The starting design is a nanobody directed at a response regulator from Cytophagales, whose sequence here may be a single domain of the protein. All structures and binding effects described below are inferred by computation, and none has been measured.

Target sequence: MDKKSVLVVDDERDICMILSAMLEKKGFDVSVAYSHETAEKIIDEIKNKSIAFIDINLPDGDGYSLATRLKKKSNDAIVYLISARETPEDSDLKQSMADGFISKPFSKKEIFEAINNEEL

Starting nanobody: QVQLQESGGGLVQAGGSLRLSCAASGQTDSLAQTGWFRQAPGKEREFVALIIDIFDITYYADSVQGRFTISRDNAETTVYLQMNSLKPEDTAVYYCAAGDRLTLFDPYGYDYWGQGTQVTVSS

Modelled complex:
Amino acid sequence: MDKKSVLVVDDERDICMILSAMLEKKGFDVSVAYSHETAEKIIDEIKNKSIAFIDINLPDGDGYSLATRLKKKSNDAIVYLISARETPEDSDLKQSMADGFISKPFSKKEIFEAINNEEL
Amino acid sequence: QVQLQESGGGLVQAGGSLRLSCAASGQTDSLAQTGWFRQAPGKEREFVALIIDIFDITYYADSVQGRFTISRDNAETTVYLQMNSLKPEDTAVYYCAAGDRLTLFDPYGYDYWGQGTQVTVSS
Repeated sequence: MDKKSVLVVDDERDICMILSAMLEKKGFDVSVAYSHETAEKIIDEIKNKSIAFIDINLPDGDGYSLATRLKKKSNDAIVYLISARETPEDSDLKQSMADGFISKPFSKKEIFEAINNEEL
Repeated sequence: QVQLQESGGGLVQAGGSLRLSCAASGQTDSLAQTGWFRQAPGKEREFVALIIDIFDITYYADSVQGRFTISRDNAETTVYLQMNSLKPEDTAVYYCAAGDRLTLFDPYGYDYWGQGTQVTVSS
């Protein structure tokens, strides 16, 4: 079975619901975590190539560490960090191993381009 | 560039119904959200309802939940607000708004606005 899975990590339920709907429409199997702790458990159980959208600011940790954790678990995973705050410094982004960054509020185009760019 | 045109406002007695329409024209392909805001005299503009382009996900202000329904036509160029069980406190100018980004309830995040249509609910 060709499984394309996506992880969405954000403590804002509306953001998770909207992203899940977008990604499910594109045929992805979507997992959602509302916290750093839950996201860690999902990441540790990942077996397939995956895409992740991870909010940098979580109530119990930061998204940079989750990006690193996922990349160490699956080197070919694709990770986009999301934030409503200032754009990450290049050094923070590089150190996390994330593939890119998306500012909140985001558009449909930004999400779909993130998915499409990683399939080229 | 998107232009929005509201219609359907008017005077109605409490308990009555009105249906507002918002026709969108121009470069509408980029729109992610369309919604309705209202402003009563001397008050701040407040969120009423919105519809998200994907799966027609909808959100409502608590004050209108269960009475108002937002919907989109099959061509997805017109958004409707069906307002039932209207109350005098629903009296306001109703504005259609749309944006390219998912800001949801924040009126400052909507890029395009209609001219407004008056709804007056008499007691």

Residues are numbered sequentially along each chain, not by an antibody scheme. The nanobody's CDR2 lies across a helical face of the target, with Ile52, Ile54, Phe55 and Ile57 covering target Met17, Ile18, Ala21 and Met22, and Tyr59 reaching target Asp14. CDR3 follows a neighbouring target loop at Pro105 and Phe106, and its Arg101 pairs with target Glu110. Target Lys108 forms a salt bridge with binder Asp53 and a hydrogen bond with the backbone of Leu31 in CDR1.

## Candidate 1: position 53

Asp53Leu, in CDR2, is predicted to bind worse than the starting design, which remains the incumbent. Leucine cannot replace the aspartate's salt bridge to target Lys108, and the model finds no reliable placement for the variant. Leaving that lysine without an acidic partner is a plausible cause.

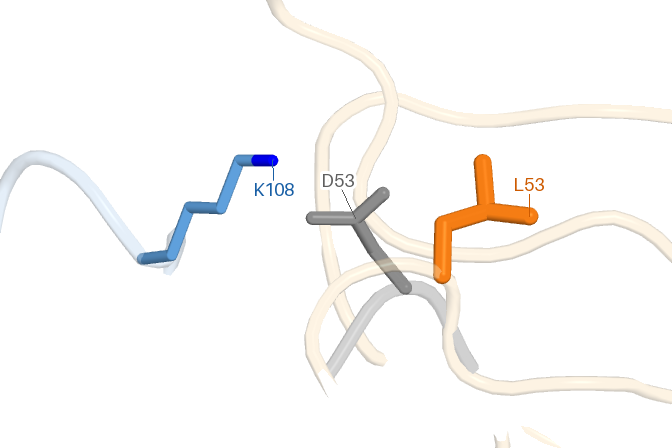
Asp53Leu beside target Lys108, with the old side chain in gray, the new one in orange and the target residue in blue. Dashes in these pictures mark polar contacts in a single prediction; a bond that most other predictions lack is treated as absent in the text.

## Candidate 2: positions 29, 102 and 105

Asp29Tyr in CDR1, with Leu102Gln and Phe105Asp in CDR3, ranks worse and is dropped. Binder Leu102 rests against target Phe106 and shares a backbone hydrogen bond with it, while the other two residues only graze the target. The new pose is uncertain. A polar glutamine may suit that nonpolar contact poorly, but the edits cannot be separated.

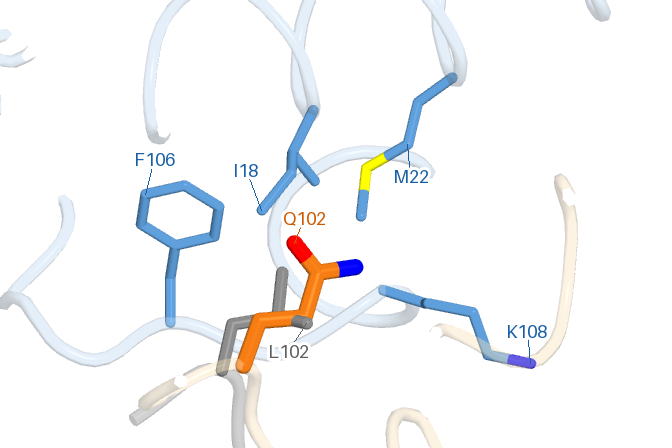
Leu102Gln, laid onto the earlier design's pose, with target Ile18, Met22, Phe106 and Lys108.

## Candidate 3: position 102

With Leu102Val, the nanobody is more likely to bind, by the model, and becomes the incumbent. Valine keeps both the packing and the backbone hydrogen bond with target Phe106, and also meets target Ile18, a good match for a nonpolar side chain. Elsewhere, binder Leu104 loses touch with Ile18, and the backbone of binder Asp29 gains a hydrogen bond to target Lys108.

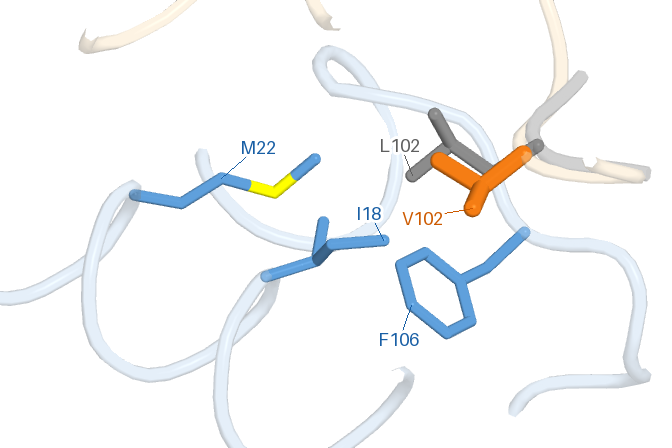
Leu102Val with target Ile18, Met22 and Phe106.

## Candidate 4: positions 52, 100 and 101

Combining Ile52Asn in CDR2 with Asp100Tyr and Arg101Tyr in CDR3 ranks far worse, so the incumbent stays. Binder Ile52 contacts target Ile18, Asp100 is peripheral, and Arg101 lies along the target loop, bonding to the Pro105 backbone and pairing with Glu110. No dependable pose emerges. Losing a nonpolar contact and a charge pair while adding two large rings could explain the drop.

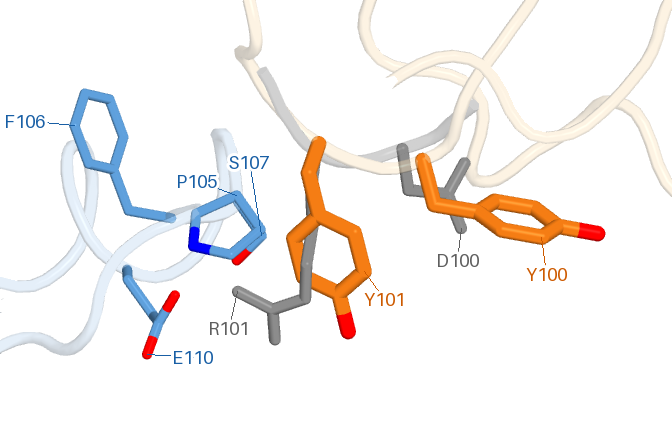
Arg101Tyr and Asp100Tyr with target Pro105, Phe106, Ser107 and Glu110.

## Candidate 5: position 32

The CDR1 edit Ala32Asp is predicted to bind better and is kept. Alanine only brushes target Lys108, whereas aspartate lies against Ser107 and Lys108 and hydrogen-bonds to the lysine's backbone. Binder Tyr59 and Leu104 also gain contact with target Ile18. These gains appear to outweigh the losses, which include the backbone hydrogen bonds from binder Asp29 and Leu31 to Lys108.

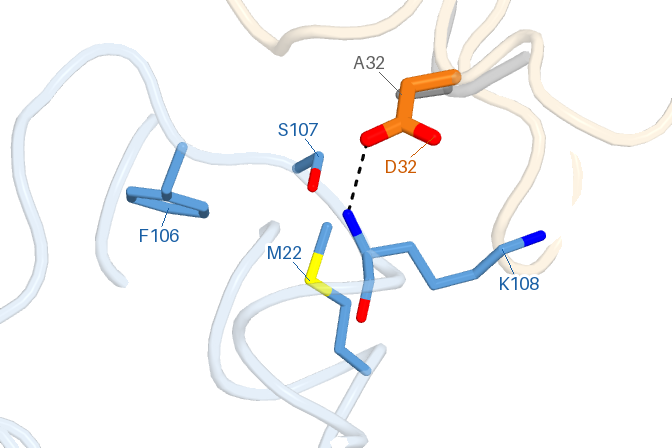
Ala32Asp with target Met22, Phe106, Ser107 and Lys108.

## Candidate 6: position 101

Arg101Lys, in CDR3, ranks about the same, and the incumbent keeps its arginine. Lysine preserves the packing against target Pro105 and Phe106 and the salt bridge to Glu110, but lacks the hydrogen bond to the Pro105 backbone. A long, positive side chain therefore seems to matter more than that bond.

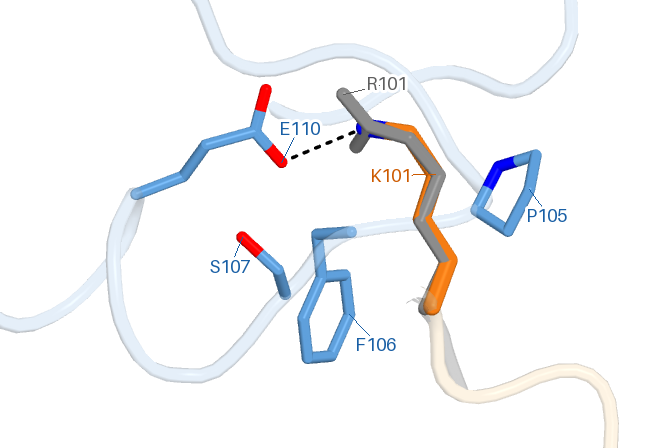
Arg101Lys with target Pro105, Phe106, Ser107 and Glu110.

## Candidate 7: position 32

Asp32Tyr makes the design far less likely to bind, by the model, and is discarded. It removes the aspartate that fits against target Ser107 and Lys108, and the variant cannot be placed with confidence. Since the earlier designs accommodate alanine here, the ring's bulk probably adds to the cost of losing the hydrogen bond.

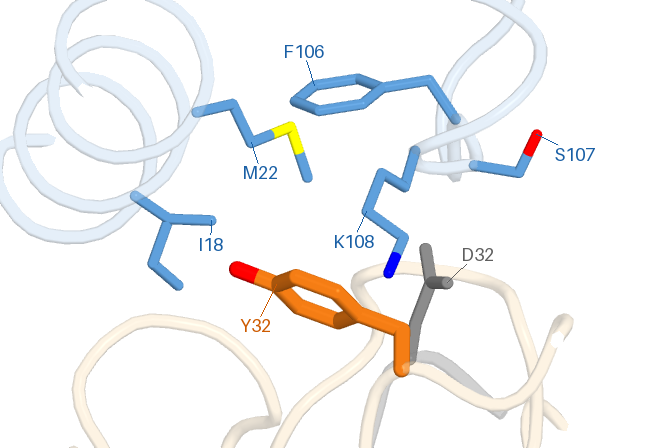
Asp32Tyr with target Ile18, Met22, Phe106, Ser107 and Lys108.

## Candidate 8: positions 54 and 102

Together, Ile54Val in CDR2 and Val102Phe in CDR3 rank better, and both are carried forward. Binder Phe102 retains the backbone hydrogen bond to target Phe106 and spreads across Ile18, Met22, Phe106, Ser107 and Lys108, bridging helix and loop. Binder Val54 exchanges the isoleucine's packing for a backbone hydrogen bond to target Lys25, and binder Asp32 gains a salt bridge to Lys108. The ring's broader fit is an appealing explanation, although neither edit is tested alone.

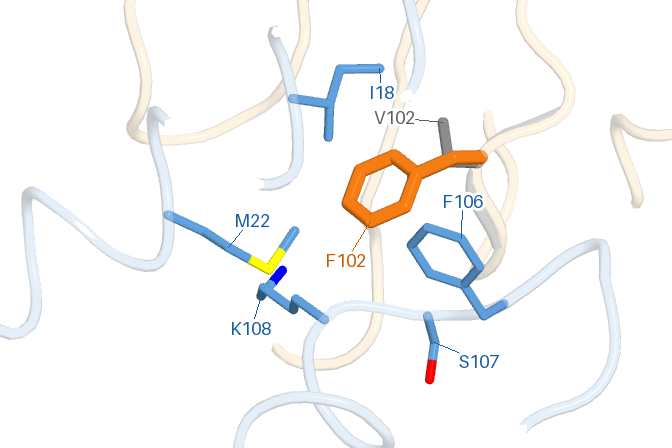
Val102Phe with target Ile18, Met22, Phe106, Ser107 and Lys108.

## Candidate 9: positions 55, 103 and 107

Phe55Val in CDR2, plus Thr103Val and Pro107Ser in CDR3, is predicted to bind better and gives a new incumbent. Binder Val55 stays against target Ala21 and Met22 but no longer reaches Lys25. Binder Val103 meets target Pro105 as threonine does, and binder position 107 has no lasting contact before or after. The Asp29 backbone regains its bond to target Lys108, but the contacts do not clearly explain the gain.

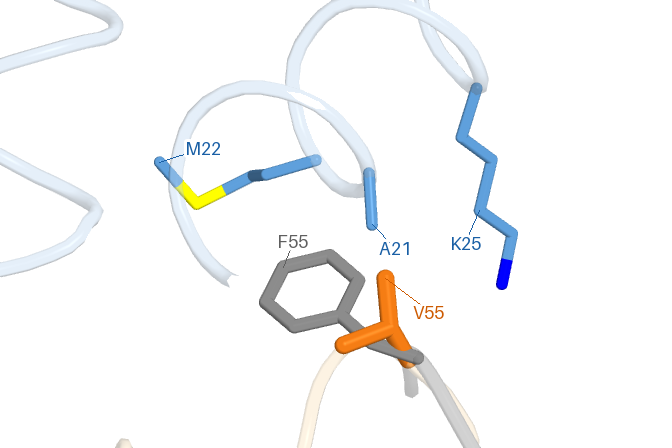
Phe55Val with target Ala21, Met22 and Lys25.

## Candidate 10: positions 32, 53 and 102

Asp32Ala, Asp53Asn and Phe102Leu, one in each CDR, rank far worse and are not kept. Neither Ala32 nor Asn53 holds a steady contact, so target Lys108 loses both acidic partners. Binder Leu102 keeps the backbone hydrogen bond but covers only target Ile18 and Phe106. Lost charge pairing and reduced packing may both contribute.

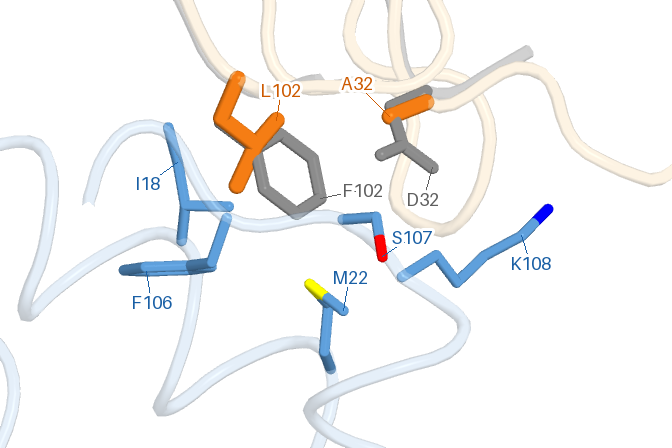
Phe102Leu and Asp32Ala with target Ile18, Met22, Phe106, Ser107 and Lys108.

## Candidate 11: positions 57 and 59

The CDR2 pair Ile57Pro and Tyr59Asp is predicted to bind far worse, leaving the incumbent unchanged. Proline still touches target Met17 but gives up Ile18. In the incumbent, Tyr59 leans on target Asp14 and hydrogen-bonds to it, while aspartate puts a second negative charge there. Repulsion probably compounds the poorer coverage of the helix.

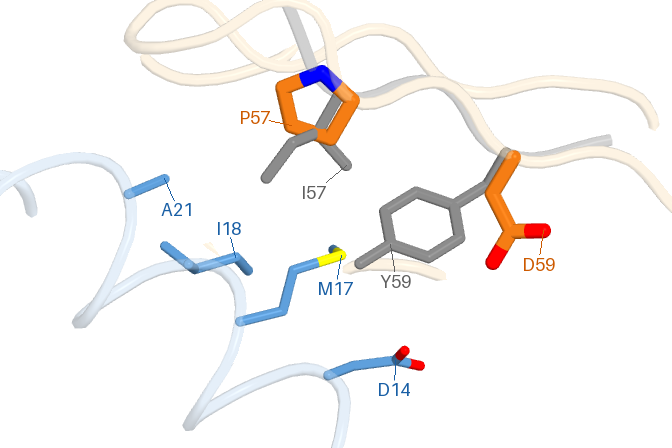
Ile57Pro and Tyr59Asp with target Asp14, Met17, Ile18 and Ala21.

## Candidate 12: positions 32, 53 and 55

A design carrying Asp32Ala, Asp53His and Val55Phe is far less likely to bind, by the model, and is set aside. Binder Ala32 scarcely reaches target Lys108, His53 makes no stable contact, and Phe55 meets target Ala21 but not Met22. As in candidate 10, both salt bridges to Lys108 disappear, which suggests a shared cause even though Phe102 is still present.

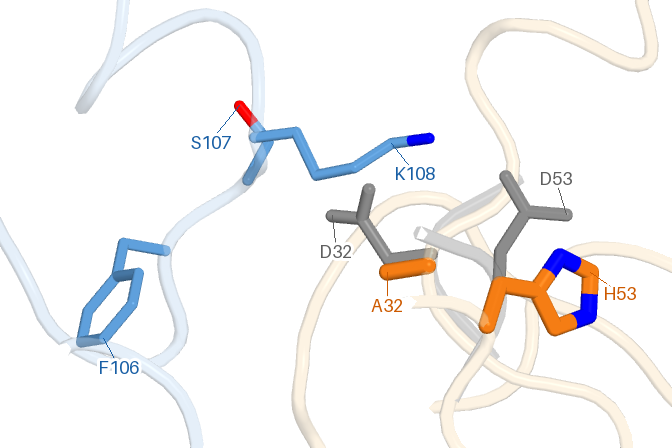
Asp32Ala and Asp53His with target Phe106, Ser107 and Lys108.

## Candidate 13: positions 54, 57 and 59

Val54Ile, Ile57Thr and Tyr59Gly, all in CDR2, rank far worse, and the incumbent stands. Binder Ile54 retains its contacts with target Met22 and Lys25 but not Lys108. Thr57 loses target Ile18, and Gly59 has no side chain to offer target Asp14. Earlier incumbents tolerate Ile54, so the likelier causes are positions 57 and 59, echoing candidate 11.

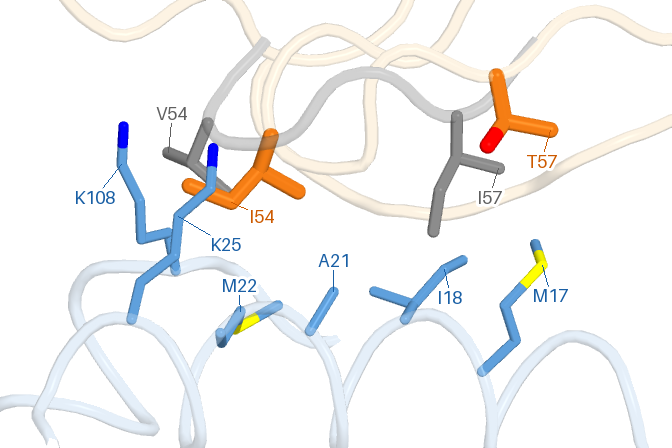
Val54Ile and Ile57Thr with target Met17, Ile18, Ala21, Met22, Lys25 and Lys108.

## Candidate 14: positions 53, 99 and 100

Asp53Leu in CDR2, now with Gly99Ala and Asp100Glu in CDR3, is predicted to bind better, and all three edits are kept. Binder Leu53 gives up the salt bridge to target Lys108, Ala99 has no steady contact, and Glu100 skims target Ser107 as the aspartate does. These contacts do not account for the improvement. The contrast with candidate 1 may arise because binder Asp32 now pairs with Lys108, making Asp53 dispensable, though the CDR3 edits could also compensate.

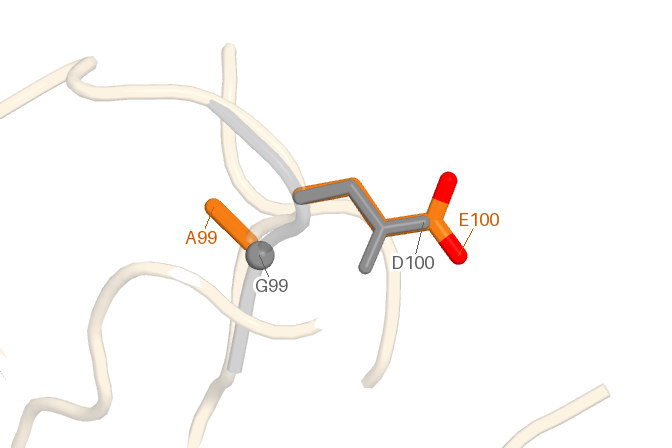
Asp100Glu and Gly99Ala, with no target residue close enough to be drawn.

## Candidate 15: positions 32, 54 and 102

With Asp32Asn, Val54Gln and Phe102Ala, the design ranks far worse and does not replace the incumbent. Asparagine removes the charge that pairs with target Lys108, glutamine puts a polar group where valine meets target Met22, and alanine lacks the ring that spans helix and loop. The model offers no trustworthy pose, and any of these losses could contribute.

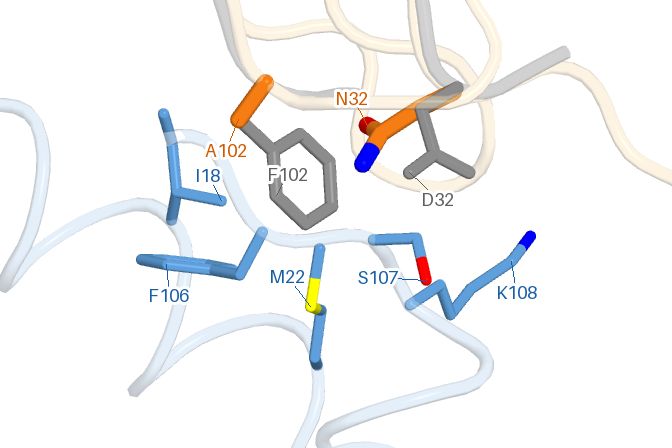
Phe102Ala and Asp32Asn with target Ile18, Met22, Phe106, Ser107 and Lys108.

## The resulting design

Candidate 14 is the best overall, ranking far better than the start with a confidently predicted interface. It carries Ala32Asp, Asp53Leu, Ile54Val, Phe55Val, Gly99Ala, Asp100Glu, Leu102Phe, Thr103Val and Pro107Ser.

Final nanobody: QVQLQESGGGLVQAGGSLRLSCAASGQTDSLDQTGWFRQAPGKEREFVALIILVVDITYYADSVQGRFTISRDNAETTVYLQMNSLKPEDTAVYYCAAAERFVLFDSYGYDYWGQGTQVTVSS

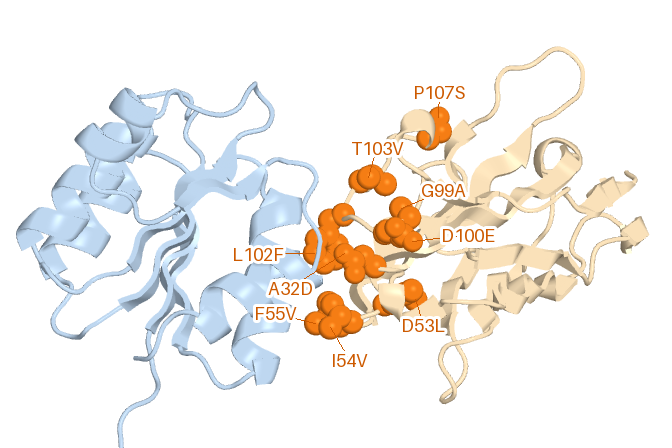
The whole final complex, with the target in pale blue, the binder in pale orange and side chains that differ from the start as orange spheres.

## What this target wants

The predictions favor a nonpolar centre flanked by matched charges. At binder position 102 they favor a hydrophobic residue whose backbone bonds to target Phe106, with phenylalanine giving the broadest fit. Valines at binder positions 54 and 55 suffice to cover target Ala21 and Met22, while isoleucines at 52 and 57 cover Ile18.

At the edges, the model prefers aspartate at binder position 32 for target Lys108, arginine or lysine at 101 for target Glu110, and tyrosine at 59 for target Asp14.

The predictions argue against leaving Lys108 without an acidic partner or placing a bulky ring at binder position 32. They also disfavor an acid or glycine at 59, polar residues at 52, 54, 57 or 102, proline at 57 and alanine at 102, although those warnings rest on combined edits.